Interviewer: What is the target?

Designer: A bacterial protein containing a DUF4440 domain. The sequence here may cover only that domain.

Interviewer: The target sequence is: MSAPEPQDIEREPDRSTARELREVLEDLRRREPIFHRREWGVTHEDFLALTAPDFWEVGASGRRYSRDYVWSALERRYAQDADDPWETSDFQVRATGSSTYLLTYTLTQGDRVTRRLSVWKRRENRWSVLFHQGTPVAAE

The starting nanobody, numbered sequentially along its chain, is: QVQLVESGGGLVQAGGSLRLSCAASGFTLSRFDIYWYRQAPGKEREWVAAISGPRGRTEYADSVKGRFTISRDNAKNTVYLQMNSLKPEDTAVYYCYVLLRRDYWGQGTQVTVSA

A model of the two together, with the target as the first chain:
């Protein structure tokens, strides 16, 4: 007969942010959810300043979006004055090389919950996003 | 609407203890990352502690680790900061903070630690 399964390895991880990354976490959480905070700008020039030249993303459906496609979608969204309900939680950041960071968080939009990954690069005090991905939390 | 109200500050001798409370209204506190910050006179506001996630993961600044404990009571929609072994350097206004669609800060509660 097998022993009971250990419960700790079956729990979802709940990772902390290293204390030396506190300032990075504070900077990045104010920028998320990416493209939903109009205070970072709504023009093409703002978008080009915020994104890397080779930026791309994977949507929650699994579809891949080029930088140009993302801008075309954002341009349409920003032209509309539609309500954009969102809440963010569970921020965690880790360094993954020189001035490059993985930021993870949970995004809630009404009943829809997704886990988000953004890859950010810092050059001095300027931030650009290299990659973004959303993964749906499965409904029970 | 969204409101954070701190309480529990006061004057205490070095080595003493205080417990701060942050009562939240207008949102479900347990769904978000909640932070304590402090600001001493003439200094920038600095992070002290955080509680986040469904299991209440806690994080602390080095200057308070081992002396301060953040906790929450989800039924009361309240976060606490238990401060033990207080030092004069802990003298500050303490603020509760949450980032929703915008920043929300409480009004602050003064903690004064006398030598």
């Amino acid at each position: 007969m097998s022993a009971p399964e250990p419960q700790d390895i079956e729990r979802e991880p709940d990772r902390s942010t290293a204390r030396e990354l506190r300032e990075v976490l504070e900077d990045l959480r104010r920028r998320e959810p990416i493209f939903h905070r109009r205070e970072w700008g709504v023009t093409h020039e703002d978008f080009l300043a915020l994104t890397a030249p080779d930026f791309w993303e994977v949507g929650a459906s699994g579809r891949r979006y080029s930088r140009d496609y993302v801008w075309s979608a954002l341009e349409r969204r920003y032209a509309q004055d539609a309500d954009d309900p969102w809440e963010t939680s569970d921020f965690q950041v880790r360094a993954t090389g020189s001035s490059t960071y993985l930021l993870t968080y949970t995004l809630t939009q009404g009943d829809r919950v997704t886990r988000r990954l953004s890859v950010w690069k810092r050059r001095e005090n300027r931030w650009s996003v290299l990659f973004h991905q959303g993964t749906p939390v499965a409904a029970e | 609407q969204v409101q954070l109200v701190e309480s529990g500050g006061g004057l205490v001798q070095a080595g003493g203890s205080l417990r701060l409370s942050c009562a939240a209204s207008g949102f479900t506190l347990s769904r978000f990352d909640i932070y304590w910050y402090r600001q001493a006179p003439g200094k920038e506001r600095e992070w002290v502690a955080a509680i986040s996630g469904p299991r209440g993961r806690t994080e602390y600044a080095d200057s308070v680790k081992g002396r301060f404990t953040i906790s929450r009571d989800n039924a009361k929609n309240t976060v606490y900061l238990q401060m033990n072994s207080l030092k004069p350097e802990d003298t500050a206004v303490y603020y509760c903070y949450v980032l929703l669609r915008r920043d929300y800060w409480g009004q602050g509660t003064q903690v004064t630690v006398s030598a």

Which site are we discussing?

Designer: A highly charged surface combining a helical stretch from Arg22 to Arg30, a strand from Glu87 to Ser89, and nearby loops. All structures and outcomes here come from computation, not from experiments. The starting nanobody is our initial working design, and it has no reliably predicted pose, so its contacts are unknown.

Interviewer: Take the binder's Asp33 to His, in CDR1. Is it worth making?

Designer: Probably not; binding is predicted to fall. The replacement removes a negative charge, but the variant has no reliable pose either, so the cause is unclear and the comparison tentative.

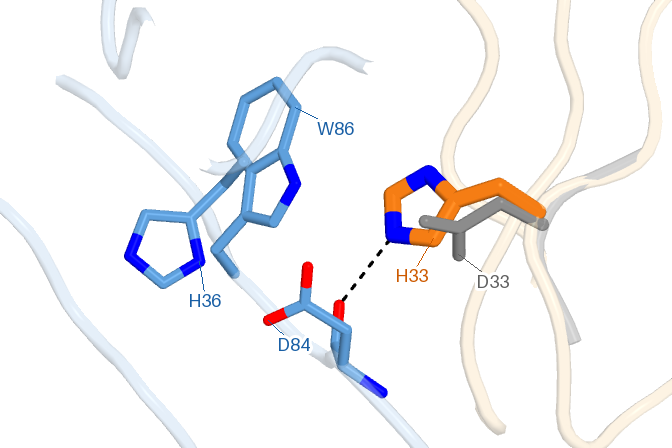
Asp33 to His, with the old binder overlaid on the new pose near target His36, Asp84 and Trp86; old side chains are gray, new ones orange and target residues blue. Each close-up shows one of several predicted models, with close polar atoms joined by dashes; a bond that most other predictions lack is treated as absent in the text.

Interviewer: Does Arg101 to Tyr, in CDR3, leave affinity intact?

Designer: No, predicted affinity drops. An aromatic ring replaces a positive charge, but the placement remains too uncertain to blame a particular contact.

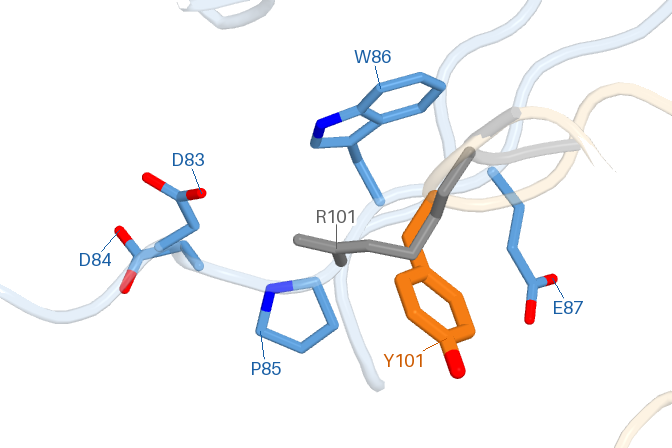
Arg101 to Tyr, with target residues Asp83 through Glu87.

Interviewer: Should I expect Asp33 to Glu to change binding?

Designer: Yes, for the worse, in another prediction without a settled pose. Glutamate keeps the charge and still loses, so charge alone seems unable to explain both results here.

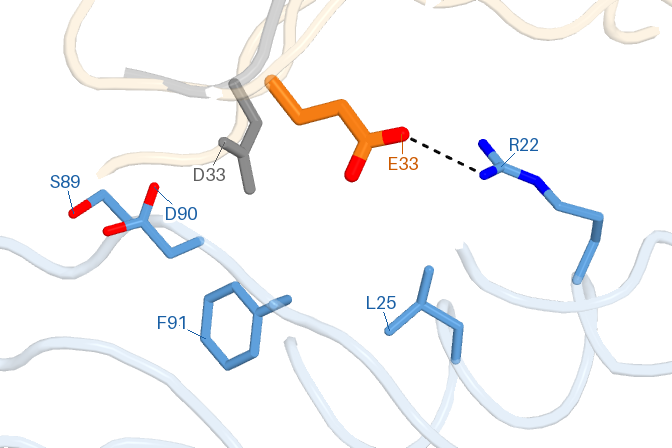
Asp33 to Glu, with target Arg22, Leu25, Ser89, Asp90 and Phe91.

Interviewer: Arg57 to Tyr, in CDR2: good idea or bad for binding?

Designer: Bad, as modelled; binding drops. Tyrosine offers a packing surface but cannot form salt bridges. With no dependable pose, I can't say whether that matters.

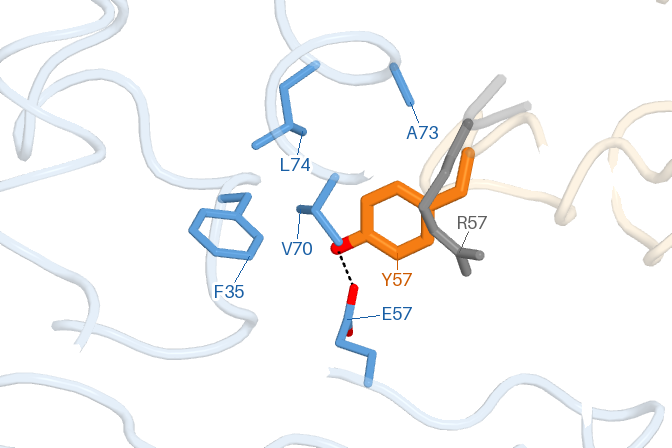
Arg57 to Tyr, with the old binder overlaid on the new pose near target Phe35, Glu57, Val70, Ala73 and Leu74.

Interviewer: Does Arg57 to Ile weaken binding?

Designer: It is predicted to. This side chain is branched and purely hydrophobic, and the binder's position on the target stays unresolved.

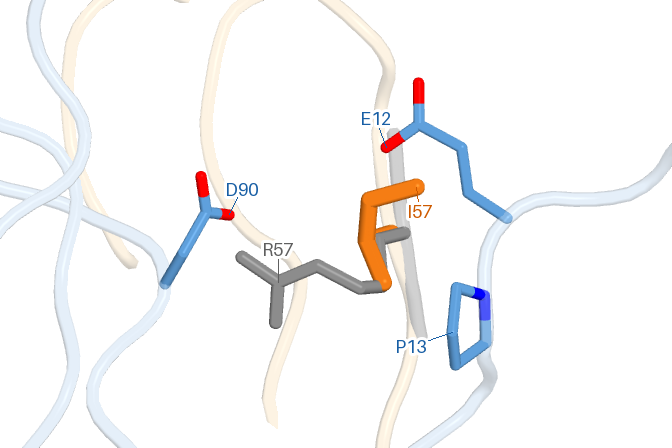
Arg57 to Ile, with the old binder overlaid on the new pose near target Glu12, Pro13 and Asp90.

Interviewer: I'm thinking about Leu99 to Lys, in CDR3. Worth it?

Designer: Probably not; weaker binding is expected. A flexible, charged side chain replaces a hydrophobic one, but there are no trustworthy contacts to explain the decline.

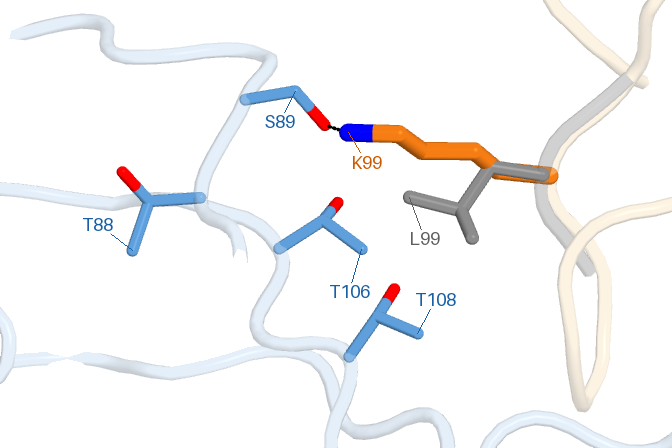
Leu99 to Lys, with the old binder overlaid on the new pose near target Thr88, Ser89, Thr106 and Thr108.

Interviewer: Is affinity preserved with Tyr35 to Arg, in CDR1?

Designer: No, computed affinity falls. This trades a ring for a positive charge, and again no clear pose emerges to show why that hurts.

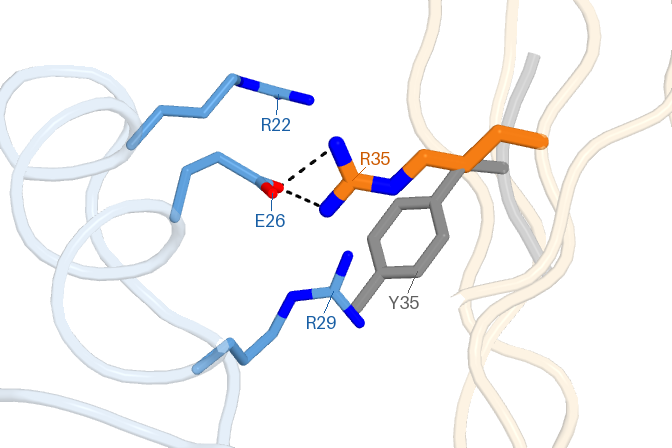
Tyr35 to Arg, with target Arg22, Glu26 and Arg29.

Interviewer: Would Arg57 to Asn leave binding intact, or change it?

Designer: Change it for the worse, according to the prediction. Aromatic, aliphatic and small polar replacements all lose here. That hints that arginine's charge or reach is useful, though none gives a credible pose.

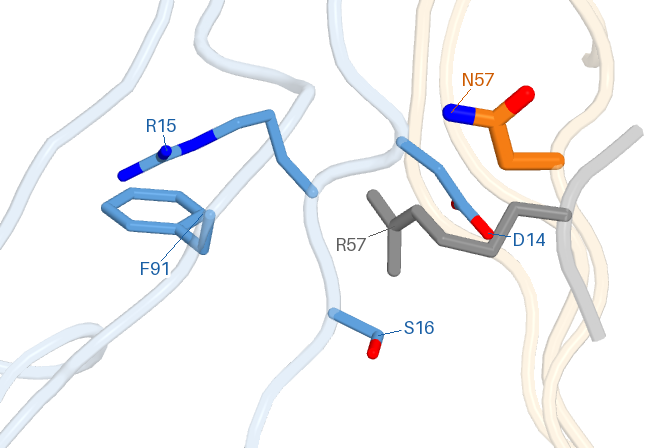
Arg57 to Asn, with target Asp14, Arg15, Ser16 and Phe91.

Interviewer: Phe32 to His in CDR1, together with Leu99 to Trp: good idea or bad?

Designer: Bad; predicted binding drops. One position becomes more polar and the other bulkier. The pose is still uncertain, and their effects can't be separated. The working design remains the starting sequence.

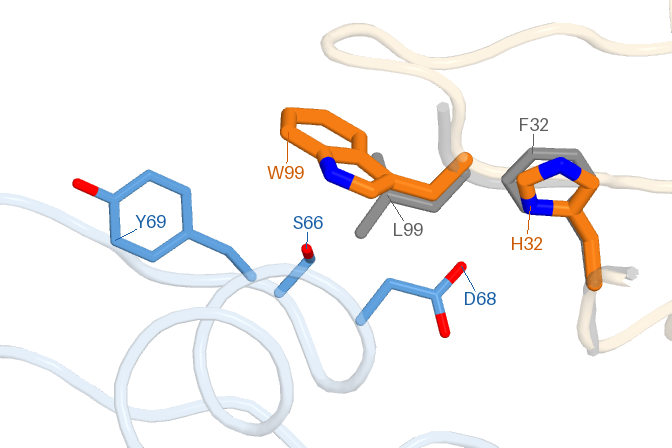
Phe32 to His and Leu99 to Trp, with the old binder overlaid on the new pose near target Ser66, Asp68 and Tyr69.

Interviewer: Does Arg102 to Glu with Asp103 to Glu, both in CDR3, weaken binding?

Designer: No, it greatly strengthens predicted binding, and a confident pose appears. Glu103 lies against the target's Arg30 and forms a salt bridge, while Glu102 has no consistent partner. Glutamate's longer reach may help at 103, and reversing the charge at 102 may suit the arginine-rich helix. Neither can take sole credit. Both enter the working design.

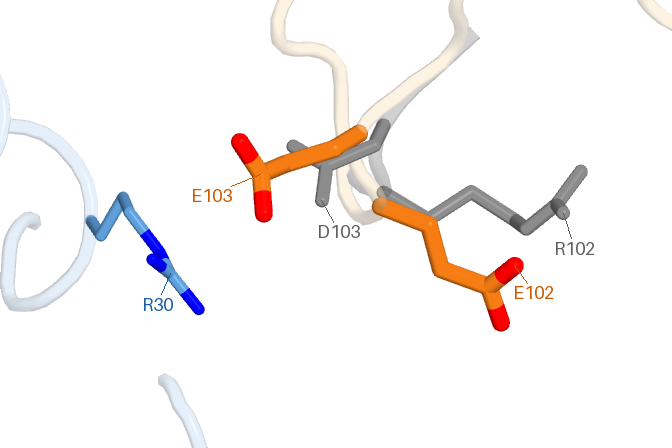
Arg102 to Glu and Asp103 to Glu, with target Arg30.

Interviewer: In that design, Pro54 in CDR2 makes no lasting contact with the target. Is Pro54 to Ser worthwhile?

Designer: Probably, yes. A gain in binding is predicted. Ser54 hydrogen-bonds to the target's Asp90 through both side chain and backbone. Proline has neither a hydroxyl nor a backbone NH, which plausibly explains the gain. The binder's Arg55 also picks up a salt bridge to target Asp8, while its Arg57 loses one to Asp90. Ser54 is carried forward.

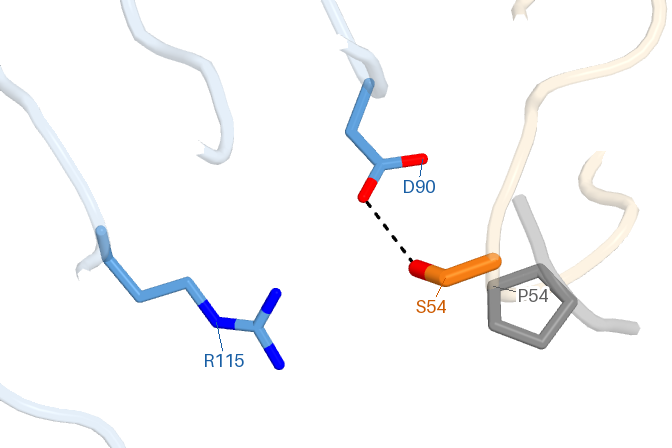
Pro54 to Ser, with target Asp90 and Arg115.

Interviewer: Ser52, also in CDR2, only grazes the target's Asp90. Does Ser52 to Met leave affinity intact?

Designer: Predicted affinity actually increases. Met52 lightly touches Asp90 and Phe91, and a longer nonpolar side chain suits that aromatic neighbor. The benefit may also be indirect. The binder's Arg55 leaves Asp8, rests against target Asp14 and hydrogen-bonds to the backbones of Glu12 and Pro13, although Ser54 loses its backbone bond to Asp90. Met52 joins the working design.

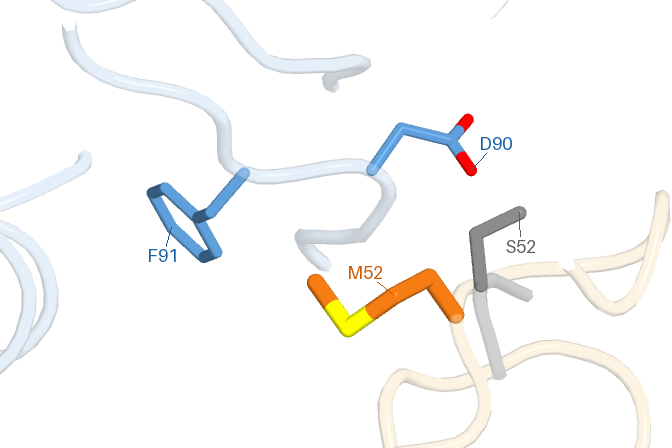
Ser52 to Met, with target Asp90 and Phe91.

Interviewer: The binder's Tyr35 now lies against the target's Arg29 and hydrogen-bonds to it. Should I expect Tyr35 to Arg to change binding in this setting?

Designer: Yes, predicted binding gets far worse, and the pose is no longer reliable. The likely problem is that it removes a ring that supports Arg29 and puts a positive charge beside it. That would fit this replacement's earlier loss too. Tyr35 stays.

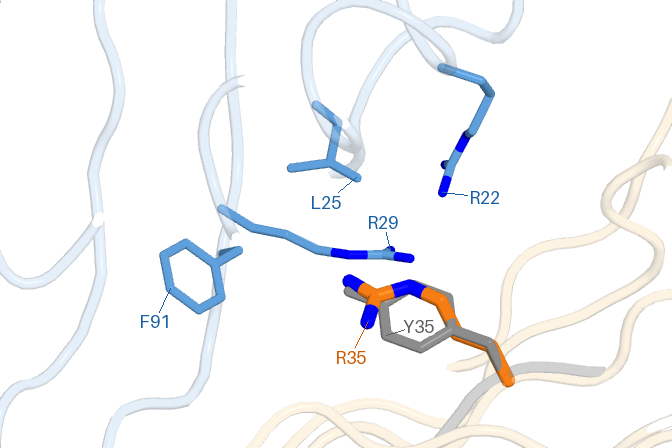
Tyr35 to Arg, with the variant overlaid on the earlier design's pose near target Arg22, Leu25, Arg29 and Phe91.

Interviewer: Phe32 rests against the target's Glu87. Phe32 to Leu: good idea or bad?

Designer: Good; modelled affinity rises. Leu32 keeps that contact. The binder's Arg31 gains a backbone hydrogen bond to target Ser89, while its Arg57 loses a bond to the backbone of Asp14. Perhaps a smaller side chain that is still hydrophobic lets CDR1 settle against the strand. Leu32 is kept.

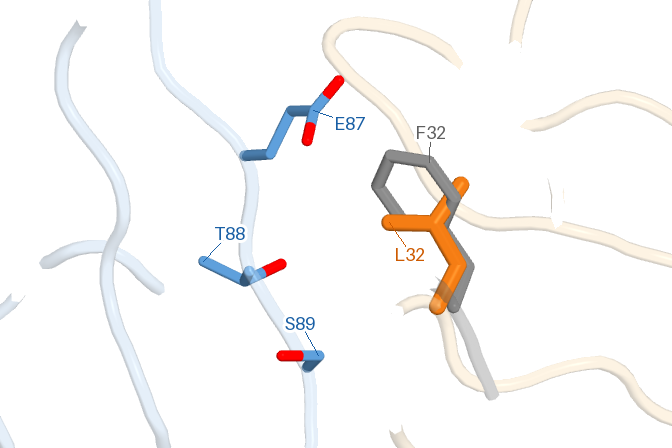
Phe32 to Leu, with target Glu87, Thr88 and Ser89.

Interviewer: Besides that bond to Ser89, Arg31 in CDR1 forms a salt bridge with the target's Glu87. Does Arg31 to Glu weaken binding?

Designer: Yes, in the prediction it does. Glu31 merely brushes Ser89, and both interactions disappear. The binder's Leu32 also stops packing against Glu87, and its Arg55 against Glu12. Repulsion between Glu31 and Glu87 probably loosens the fit, so Arg31 stays.

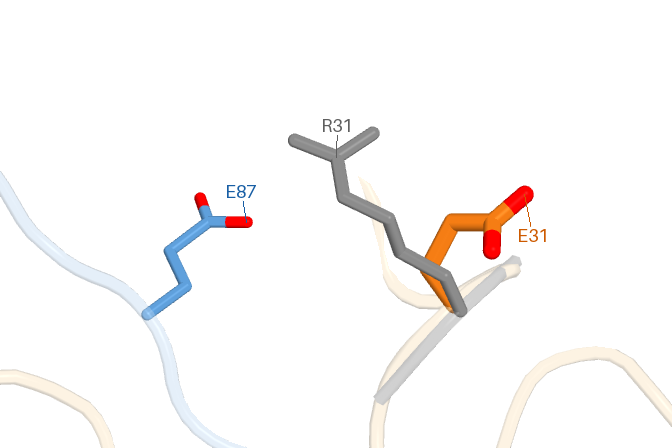
Arg31 to Glu, with target Glu87.

Interviewer: Which design is best overall?

Designer: The one combining Phe32 to Leu, Ser52 to Met, Pro54 to Ser, Arg102 to Glu and Asp103 to Glu. It has a confident modelled interface and far better predicted binding than the start.

Its sequence is: QVQLVESGGGLVQAGGSLRLSCAASGFTLSRLDIYWYRQAPGKEREWVAAIMGSRGRTEYADSVKGRFTISRDNAKNTVYLQMNSLKPEDTAVYYCYVLLREEYWGQGTQVTVSA

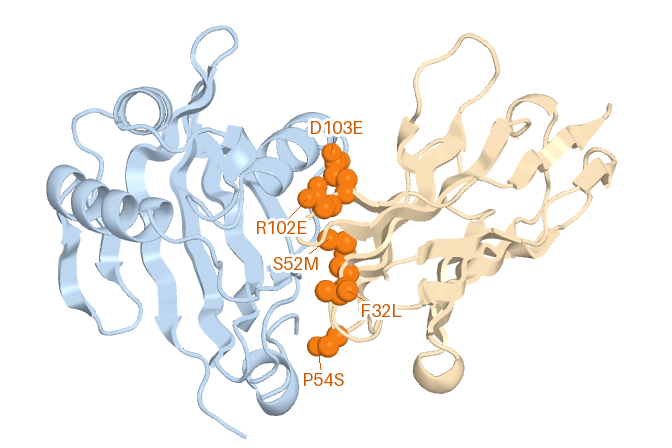
The final complex, with the target pale blue, the binder pale orange and side chains that differ from the start as orange spheres.

Interviewer: So what does this target want from a binder?

Designer: The predictions favor charges matched patch by patch. The target's acidic loops and strand take positive partners: binder Arg31 pairs with Glu87, Arg55 and Arg57 with Asp14, and Arg101 with Asp83. Its arginines take acidic ones: binder Glu103 pairs with Arg30, Glu59 with Arg22, and framework Asp62 with Arg19.

They also favor rings and hydrophobic side chains along the helix. Binder Tyr35, Tyr97 and Leu99 pack against Arg29, framework Tyr37 hydrogen-bonds to Glu26 and Arg29, and Trp47 lies against Arg22. Of these, only positions 35 and 99 are tested by replacement.

Around the strand, the favored choices are leucine at binder position 32, methionine at 52, which packs against target Phe91 in the final model, and serine over proline at 54. Asp33 hydrogen-bonds to the backbones of target Asp90 and Phe91, despite sitting near Asp90's like charge.

More tentatively, the predictions discourage replacing the binder's Asp33, Arg57, Leu99 or Arg101. Most clearly, they favor avoiding an acid at 31 facing the target's Glu87, and an arginine at 35 facing its Arg29.